The starting minibinder covered a helical stretch of the TnpV protein from Acetobacterium, where leucine and phenylalanine side chains formed a hydrophobic patch bordered by polar and charged residues. All structures, and every verdict on whether binding rose, fell or held, were computed rather than measured.

Target sequence: MNSDQSKIDPTLTPVIQNEYFDNNTLDAFHVINQSEIGKYEALRYRYLKEHKQHLFLELFFQDKLGEHLRTVERSARNRLDQIMGCLLARHPAPDPKTSPLTWVWHMNQLKEQAHAIVVSELIYN

Starting binder sequence: MSENEKIAKKLLSDVKILLKSPQVSEEDKKLLRFMQKSLEKILEEIESGKGKGLNRKTVIRRKAFLIYVKEIIEDIAN

Predicted complex (target, then binder):
């Protein structure tokens, strides 16, 4: 979990953003951690911390939490792409040139469906 | 004694008390036993490292771990 990048130590980000540090420490941590955690990393982190505390403590104590979260993010992104491909094949999008707002709505609806499937399969387990 | 050492000793004492409580579920006791072993290892590492400069990342990681363990202990005790 230690990063060679000077901006962020991935080991420190989830814990130091925790409200248990004083306000000065927390504010400094927000500045240091402006690099974005992936969407599925954040969901998996919260899920483990709230519902899989033994696994969370094990990964954190062994300095493997960042590796786990990055692996989950990659798998979730790959799976999302697969599901989006299937959904678009079955529910083709309208022409974006003639119906741009309907196209956006259609794509967002499919992405929400794919996201829900990914979260159920890969995040909340 | 360092702050992390003081906190770890207090939390270890709290964990041992909770492990003896019949009101604590077996699932929670499994978590408490892991926390006990982790706290004992932290205290051993602190003792073996006396007289050396401390790695800042190690100190920060220990502090963060201890804070989270304290939160879990408070949840189990309530």
């Amino acid at each position: 979990m230690n990063s060679d990048q000077s901006k962020i130590d991935p080991t420190l980000t989830p814990v130091i953003q925790n409200e248990y540090f004083d306000n000065n420490t927390l504010d400094a941590f927000h500045v240091i951690n402006q690099s974005e955690i992936g969407k599925y990393e954040a969901l998996r982190y919260r899920y483990l911390k709230e519902h899989k505390q033994h696994l969370f403590l094990e990964l954190f104590f062994q300095d493997k939490l960042g590796e786990h979260l990055r692996t989950v993010e990659r798998s979730a992104r790959n799976r999302l792409d697969q599901i989006m491909g299937c959904l678009l094949a079955r529910h083709p999008a309208p022409d974006p040139k003639t119906s741009p707002l309907t196209w956006v709505w259609h794509m967002n609806q499919l992405k929400e469906q794919a996201h829900a499937i990914v979260v159920s399969e890969l995040i909340y387990n | 004694m360092s702050e992390n050492e003081k906190i770890a000793k207090k939390l270890l004492s709290d964990v041992k008390i909770l492990l003896k409580s019949p009101q604590v579920s077996e699932e929670d006791k499994k978590l408490l036993r892991f926390m006990q072993k982790s706290l004992e290892k932290i205290l051993e590492e602190i003792e073996s490292g006396k007289g050396k400069g401390l790695n800042r990342k190690t100190v920060i990681r220990r502090k963060a771990f201890l804070i989270y363990v304290k939160e879990i202990i408070e949840d189990i005790a309530n």

The binder's second and third helices met the target mainly at Leu57, Phe60 and Phe61. Each trial mutated the parent, meaning the best binder up to that point, and was compared with it.

Trial 1 made R61Q in the third helix, where Arg61 had hydrogen-bonded to the backbone of target Phe60 and rested against target Asp63. The predicted effect was negative. No reliable pose emerged, but glutamine may have offered too little surface to replace arginine.

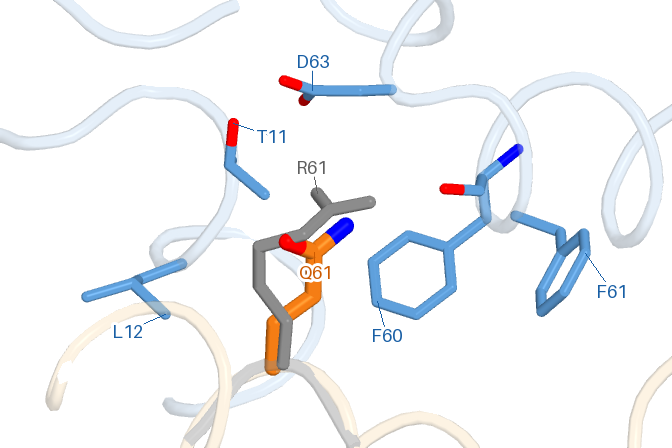
R61Q overlaid on the parent's pose, with the old side chain gray, the new one orange and target residues, including Phe60 and Asp63, blue. The close-ups each come from a single predicted structure, whose polar contacts are dashed; the text goes by what most predictions agree on, which may be fewer bonds.

In trial 2, I72H replaced a third-helix isoleucine that lay against target Leu57. The predicted effect was strongly negative, and the binder could not be placed with confidence. A polar ring was probably a poor partner for the leucine.

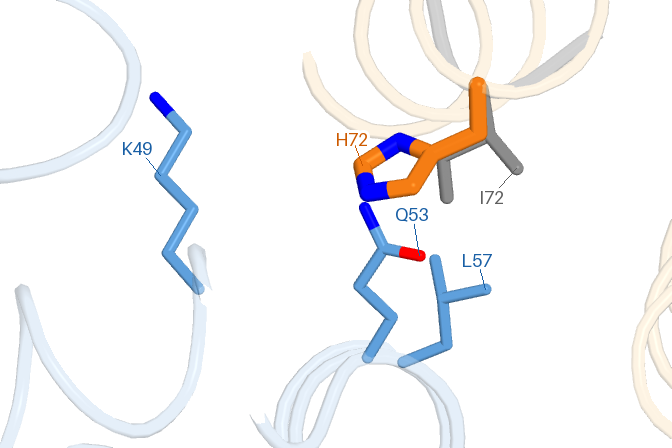
I72H superimposed on the parent's pose, near target Lys49, Gln53 and Leu57.

Trial 3 combined F34Y+K57R+Y68F+E71I. Binder Phe34 had touched target His54, Leu57 and Glu58, while binder Tyr68 met target Lys49, Phe56 and Leu57 and hydrogen-bonded to the Lys49 backbone. Binder Glu71 only grazed that lysine, and binder Lys57 had no lasting contact. Together they had a negative predicted effect. Without a dependable pose, the loss could not be traced to any one mutation.

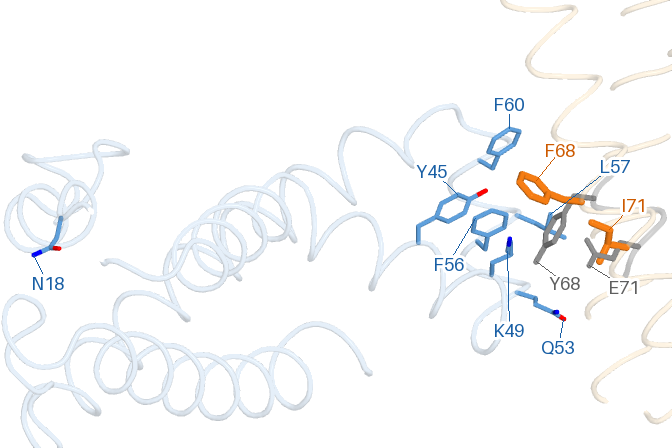
Y68F and E71I with target residues including Lys49, Phe56 and Leu57.

Trial 4 introduced K30R+S38G+F65I+V69P. On the second helix, Lys30 had met target His54, and Ser38 target Phe61. On the third, Phe65 spanned target Leu57, Phe60 and Phe61, and Val69 brushed that leucine. The set had a strongly negative predicted effect and left the pose uncertain. Glycine and proline may have destabilized the helices, though losing the central aromatic ring could also have mattered.

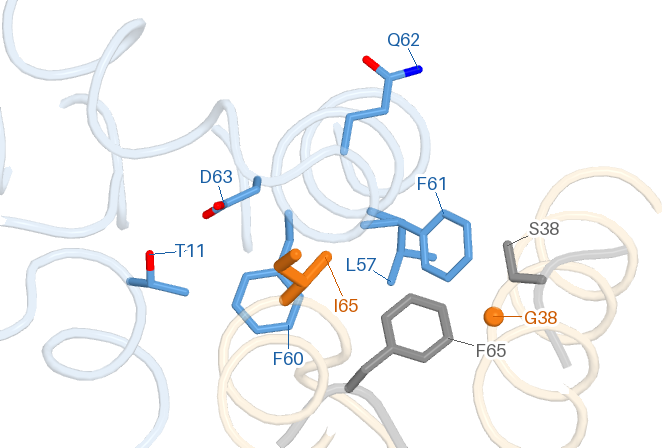
F65I and S38G laid onto the parent's pose, beside target Leu57, Phe60 and Phe61.

Trial 5, R61H, replaced the arginine that touched target Asp63 and bonded to the backbone of target Phe60. The predicted effect was positive, and the variant became the parent. In a shifted pose, His61 kept both interactions and also nestled against target Phe60 and Phe61. Binder Arg62 gained a hydrogen bond to the Phe61 backbone, while binder Tyr68 lost its backbone bond and reached Phe60. The histidine ring probably suited these aromatic neighbors while still supplying a hydrogen bond.

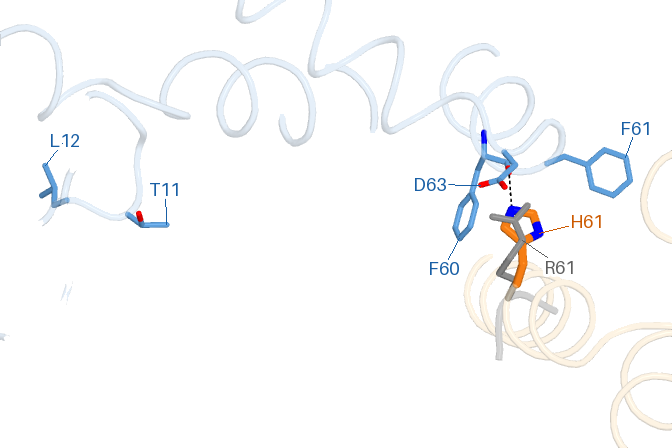
R61H among target residues including Phe60, Phe61 and Asp63.

Trial 6 made I42Y at a second-helix position that leaned on target Phe61. Its predicted effect was strongly negative. No trustworthy pose was found, and tyrosine may have been too large for the space beside that ring.

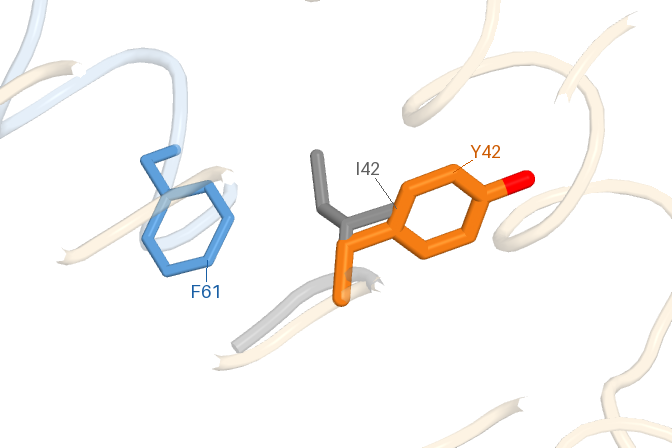
I42Y overlaid on the parent's pose next to target Phe61.

Trial 7 applied L31M+F34M+R62E+Y68P. Binder Leu31 and Phe34 had together covered target Gln53, His54, Leu57 and Glu58. Binder Arg62 held target Phe61, and binder Tyr68 touched target Lys49, Phe56, Leu57 and Phe60. The predicted effect was large and negative, with no settled placement. Proline within the third helix was a plausible cause, since it cannot donate a backbone hydrogen bond, but it was not tested alone.

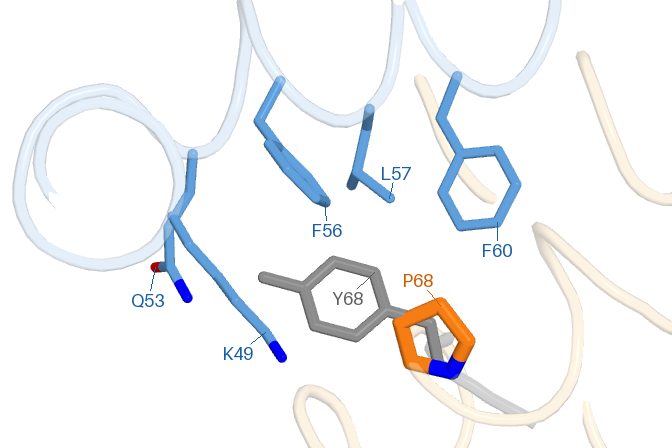
Y68P on the parent's pose, with target Lys49, Phe56, Leu57 and Phe60.

In trial 8, M35I changed a second-helix methionine that contacted target Leu57. With a positive predicted effect, it was carried forward. Ile35 touched the same leucine, and binder His61 lost contact with target Phe61, so the contacts did not explain the gain. Possibly the less flexible isoleucine cost less to hold in place.

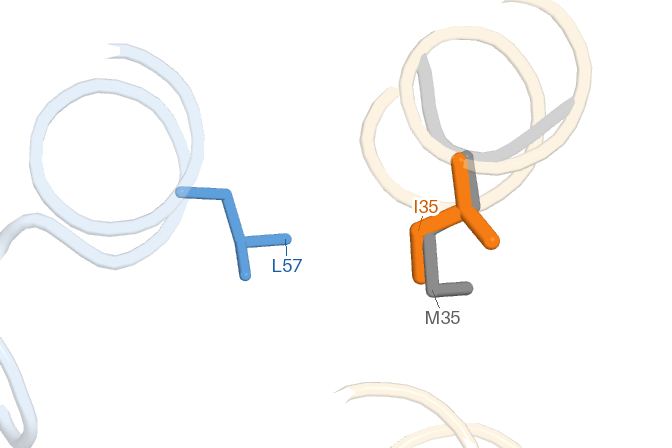
M35I beside target Leu57, with the old binder laid onto the new pose.

Trial 9 brought together D14N+F34I+I42L+Y68H. Binder Asp14, in the first helix, had no stable target contact. Binder Phe34 lay on target His54, Leu57 and Glu58, binder Ile42 on target Phe61, and binder Tyr68 on target Thr11, Lys49, Phe56, Leu57 and Phe60. The predicted effect proved strongly negative, and the pose was unresolved. Reshaping several packing residues at once probably spoiled the fit.

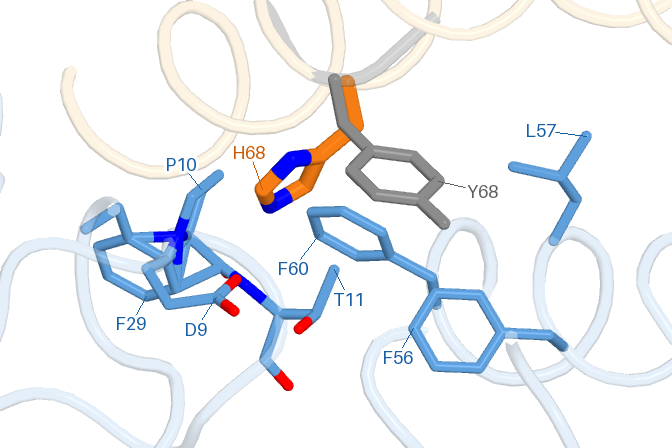
Y68H superimposed on the parent's pose, near target Thr11, Phe56, Leu57 and Phe60.

Trial 10 made S38N, where the binder's small serine sat against target Phe61. This had a strongly negative predicted effect and gave no convincing pose. A bulkier polar group may have been hard to accommodate against the ring.

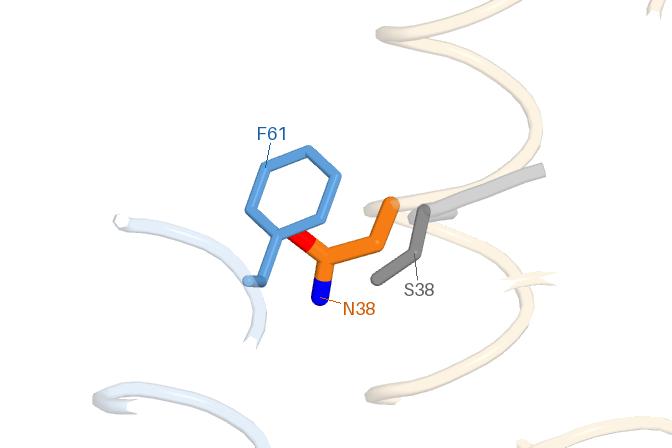
S38N next to target Phe61.

Trial 11, K57M, replaced a third-helix lysine with no persistent target contact. The predicted effect was neutral, so the parent stayed. Although the pose shifted, Met57 found no steady partner either, which likely explained the result.

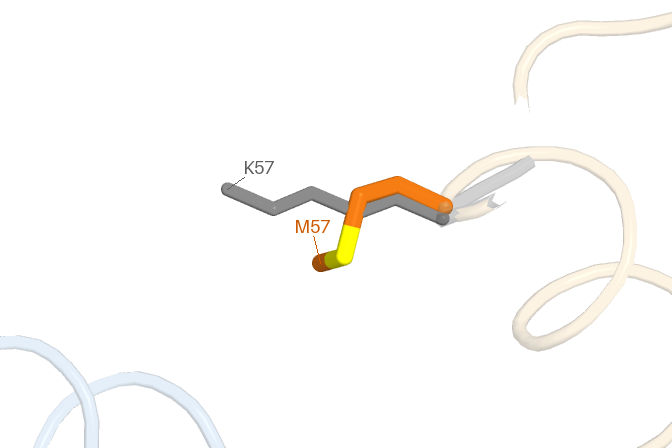
K57M with the old binder laid onto the new pose and no target residue close enough to draw.

Trial 12 made I60L nearby, where binder Ile60 also lacked a regular partner. Here the predicted effect was neutral, and the mutation was not kept. Leu60 did not engage the target, so the change of shape presumably mattered little in this pose.

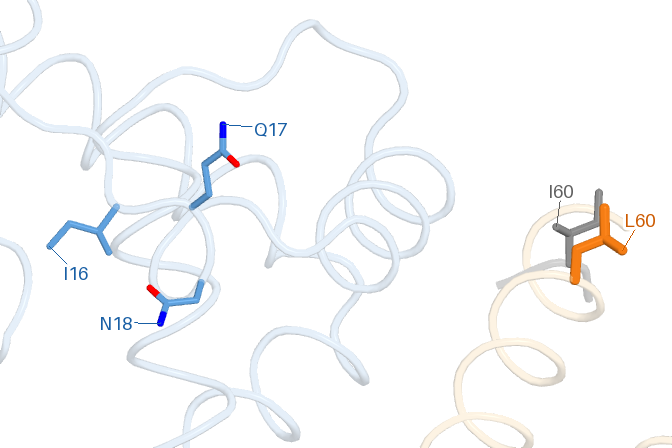
I60L with target Ile16, Gln17 and Asn18.

Trial 13 altered the third helix with K57M+A64I+I67H+Y68F. Binder Lys57 and Ile67 had made no steady contacts. Binder Ala64 touched target Pro10 and Phe60, and binder Tyr68 touched target Thr11, Lys49, Phe56, Leu57 and Phe60. The predicted effect was positive, and all four mutations entered the parent.

The binder shifted onto a broader hydrophobic surface. Its Ile64 reached target Leu12, Ile16, Phe29, Ile32 and Phe60, its Met57 met target Thr25, and its His67 lay on target Leu12 and Val15. Binder Phe68 sat among target Leu12, Lys49, Phe56 and Phe60. Binder His61 picked up target Phe29 and Phe61 but left Asp63, and binder Arg62 lost its backbone bond. The larger side chain at binder position 64 may have bridged the old and new patches, although no variant isolated its contribution.

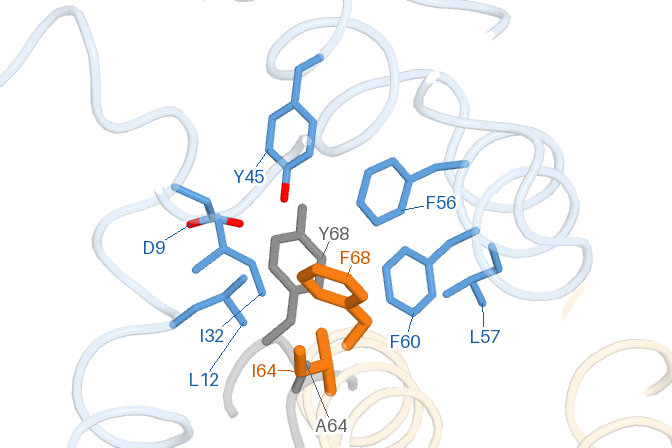
Y68F and A64I amid target residues including Leu12, Ile32, Phe56 and Phe60.

In trial 14, F65L replaced the binder ring that spanned target Leu57, Phe60 and Phe61. A strongly negative predicted effect followed, without a credible pose. Leucine was still hydrophobic, which suggested that the ring's size and flat face mattered.

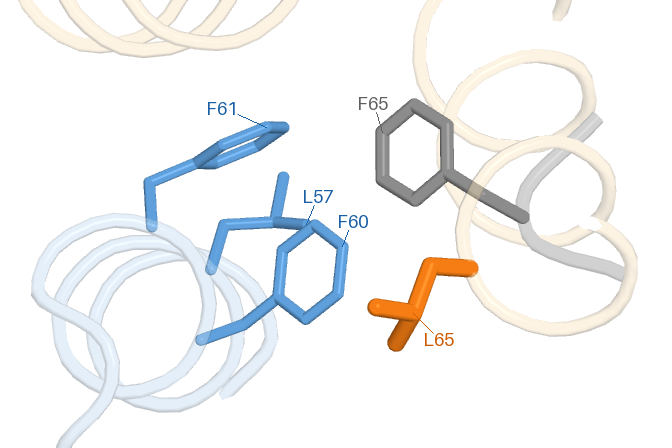
F65L facing target Leu57, Phe60 and Phe61.

Trial 15 made V69F one helical turn along, where the valine now rested on target Leu57. The predicted effect was strongly negative. The binder's placement became uncertain, perhaps because phenylalanine crowded a site that valine already filled.

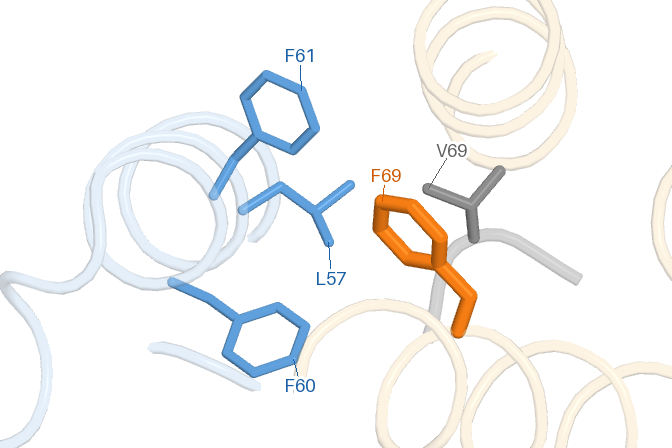
V69F near target Leu57, Phe60 and Phe61.

Trial 16 combined M57K+I60T+R62Y+K63D. Binder Met57 had touched target Thr25, binder Ile60 target Phe21 and Phe29, and binder Arg62 target Phe61. Binder Lys63 lay on target Val15 and formed a salt bridge with target Glu19. Their joint predicted effect was negative. The pose moved, the binder's Lys57, Thr60 and Asp63 held no steady contacts, and its Tyr62 only skimmed target Phe61. Lost hydrophobic packing and a negative charge near Glu19 were both plausible causes.

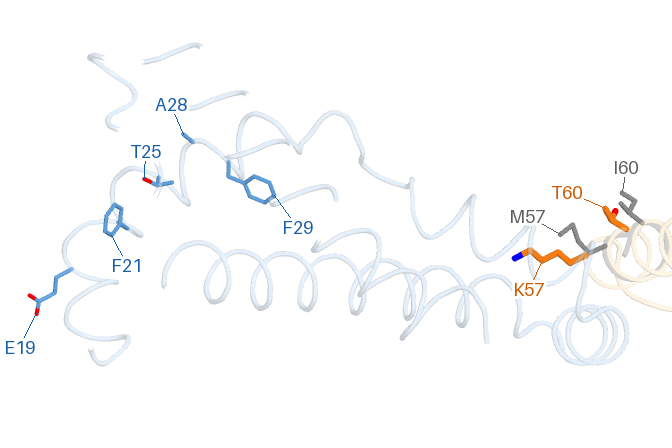
I60T and M57K with target Glu19, Phe21, Thr25 and Phe29.

Trial 17 tried F65I alone, at the binder position contacting target Leu57, Phe60 and Phe61. Its predicted effect was strongly negative, and no pose could be trusted. Like leucine, isoleucine apparently could not cover the surface that the ring did.

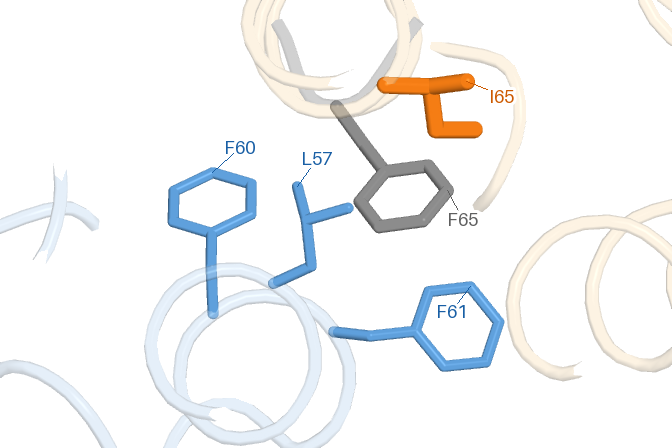
F65I overlaid on the parent's pose, against target Leu57, Phe60 and Phe61.

Trial 18 repeated I60L, with binder Ile60 now lying against target Phe21 and Phe29. The predicted effect was positive, and the mutation was kept. Leu60 retained both rings and added target Glu19, while binder His61 reached target Leu26. The same mutation had been neutral in trial 12, so leucine's shape probably helped only once this position met the target.

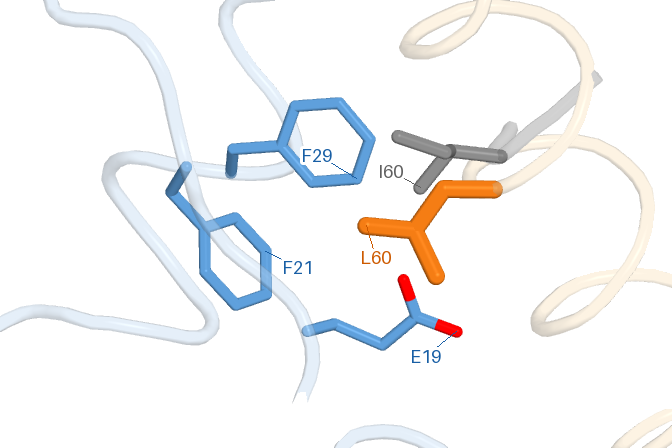
I60L beside target Glu19, Phe21 and Phe29.

That variant was the best overall. It carried M35I+K57M+I60L+R61H+A64I+I67H+Y68F, with a strongly positive predicted effect relative to the start.

Final binder sequence: MSENEKIAKKLLSDVKILLKSPQVSEEDKKLLRFIQKSLEKILEEIESGKGKGLNRMTVLHRKIFLHFVKEIIEDIAN

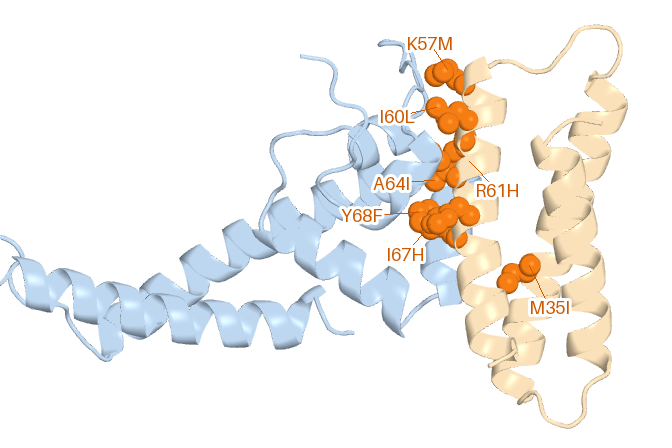
The final complex, with the target pale blue, the binder pale orange and side chains that differ from the start as orange spheres.

The predictions favored a binder anchored on target Leu57, Phe60 and Phe61. On the binder, that meant phenylalanine at 65, histidine at 61 for packing plus a backbone hydrogen bond, and compact branched side chains at 35, 42, 69 and 72, flanked by Leu31 and Phe34. They also favored extending the third helix's contacts across target Leu12, Val15, Ile16, Phe21 and Phe29. Binder Leu60 served there alongside Met57, Ile64, His67 and Phe68, four residues whose benefit was seen only as a group. At the modelled rim, binder Arg56 paired with target Glu19 and Asp22, binder Lys63 with target Glu19, and binder Glu71 with target Lys49.

The predictions disfavored leucine or isoleucine at binder position 65, aromatic bulk at 42 or 69, asparagine at 38, glutamine at 61 and histidine at 72. Combinations that put proline into the third helix, or traded its hydrophobic and basic contacts for polar and acidic ones, also fared poorly. A neutral mutation could be worth repeating after the pose had shifted.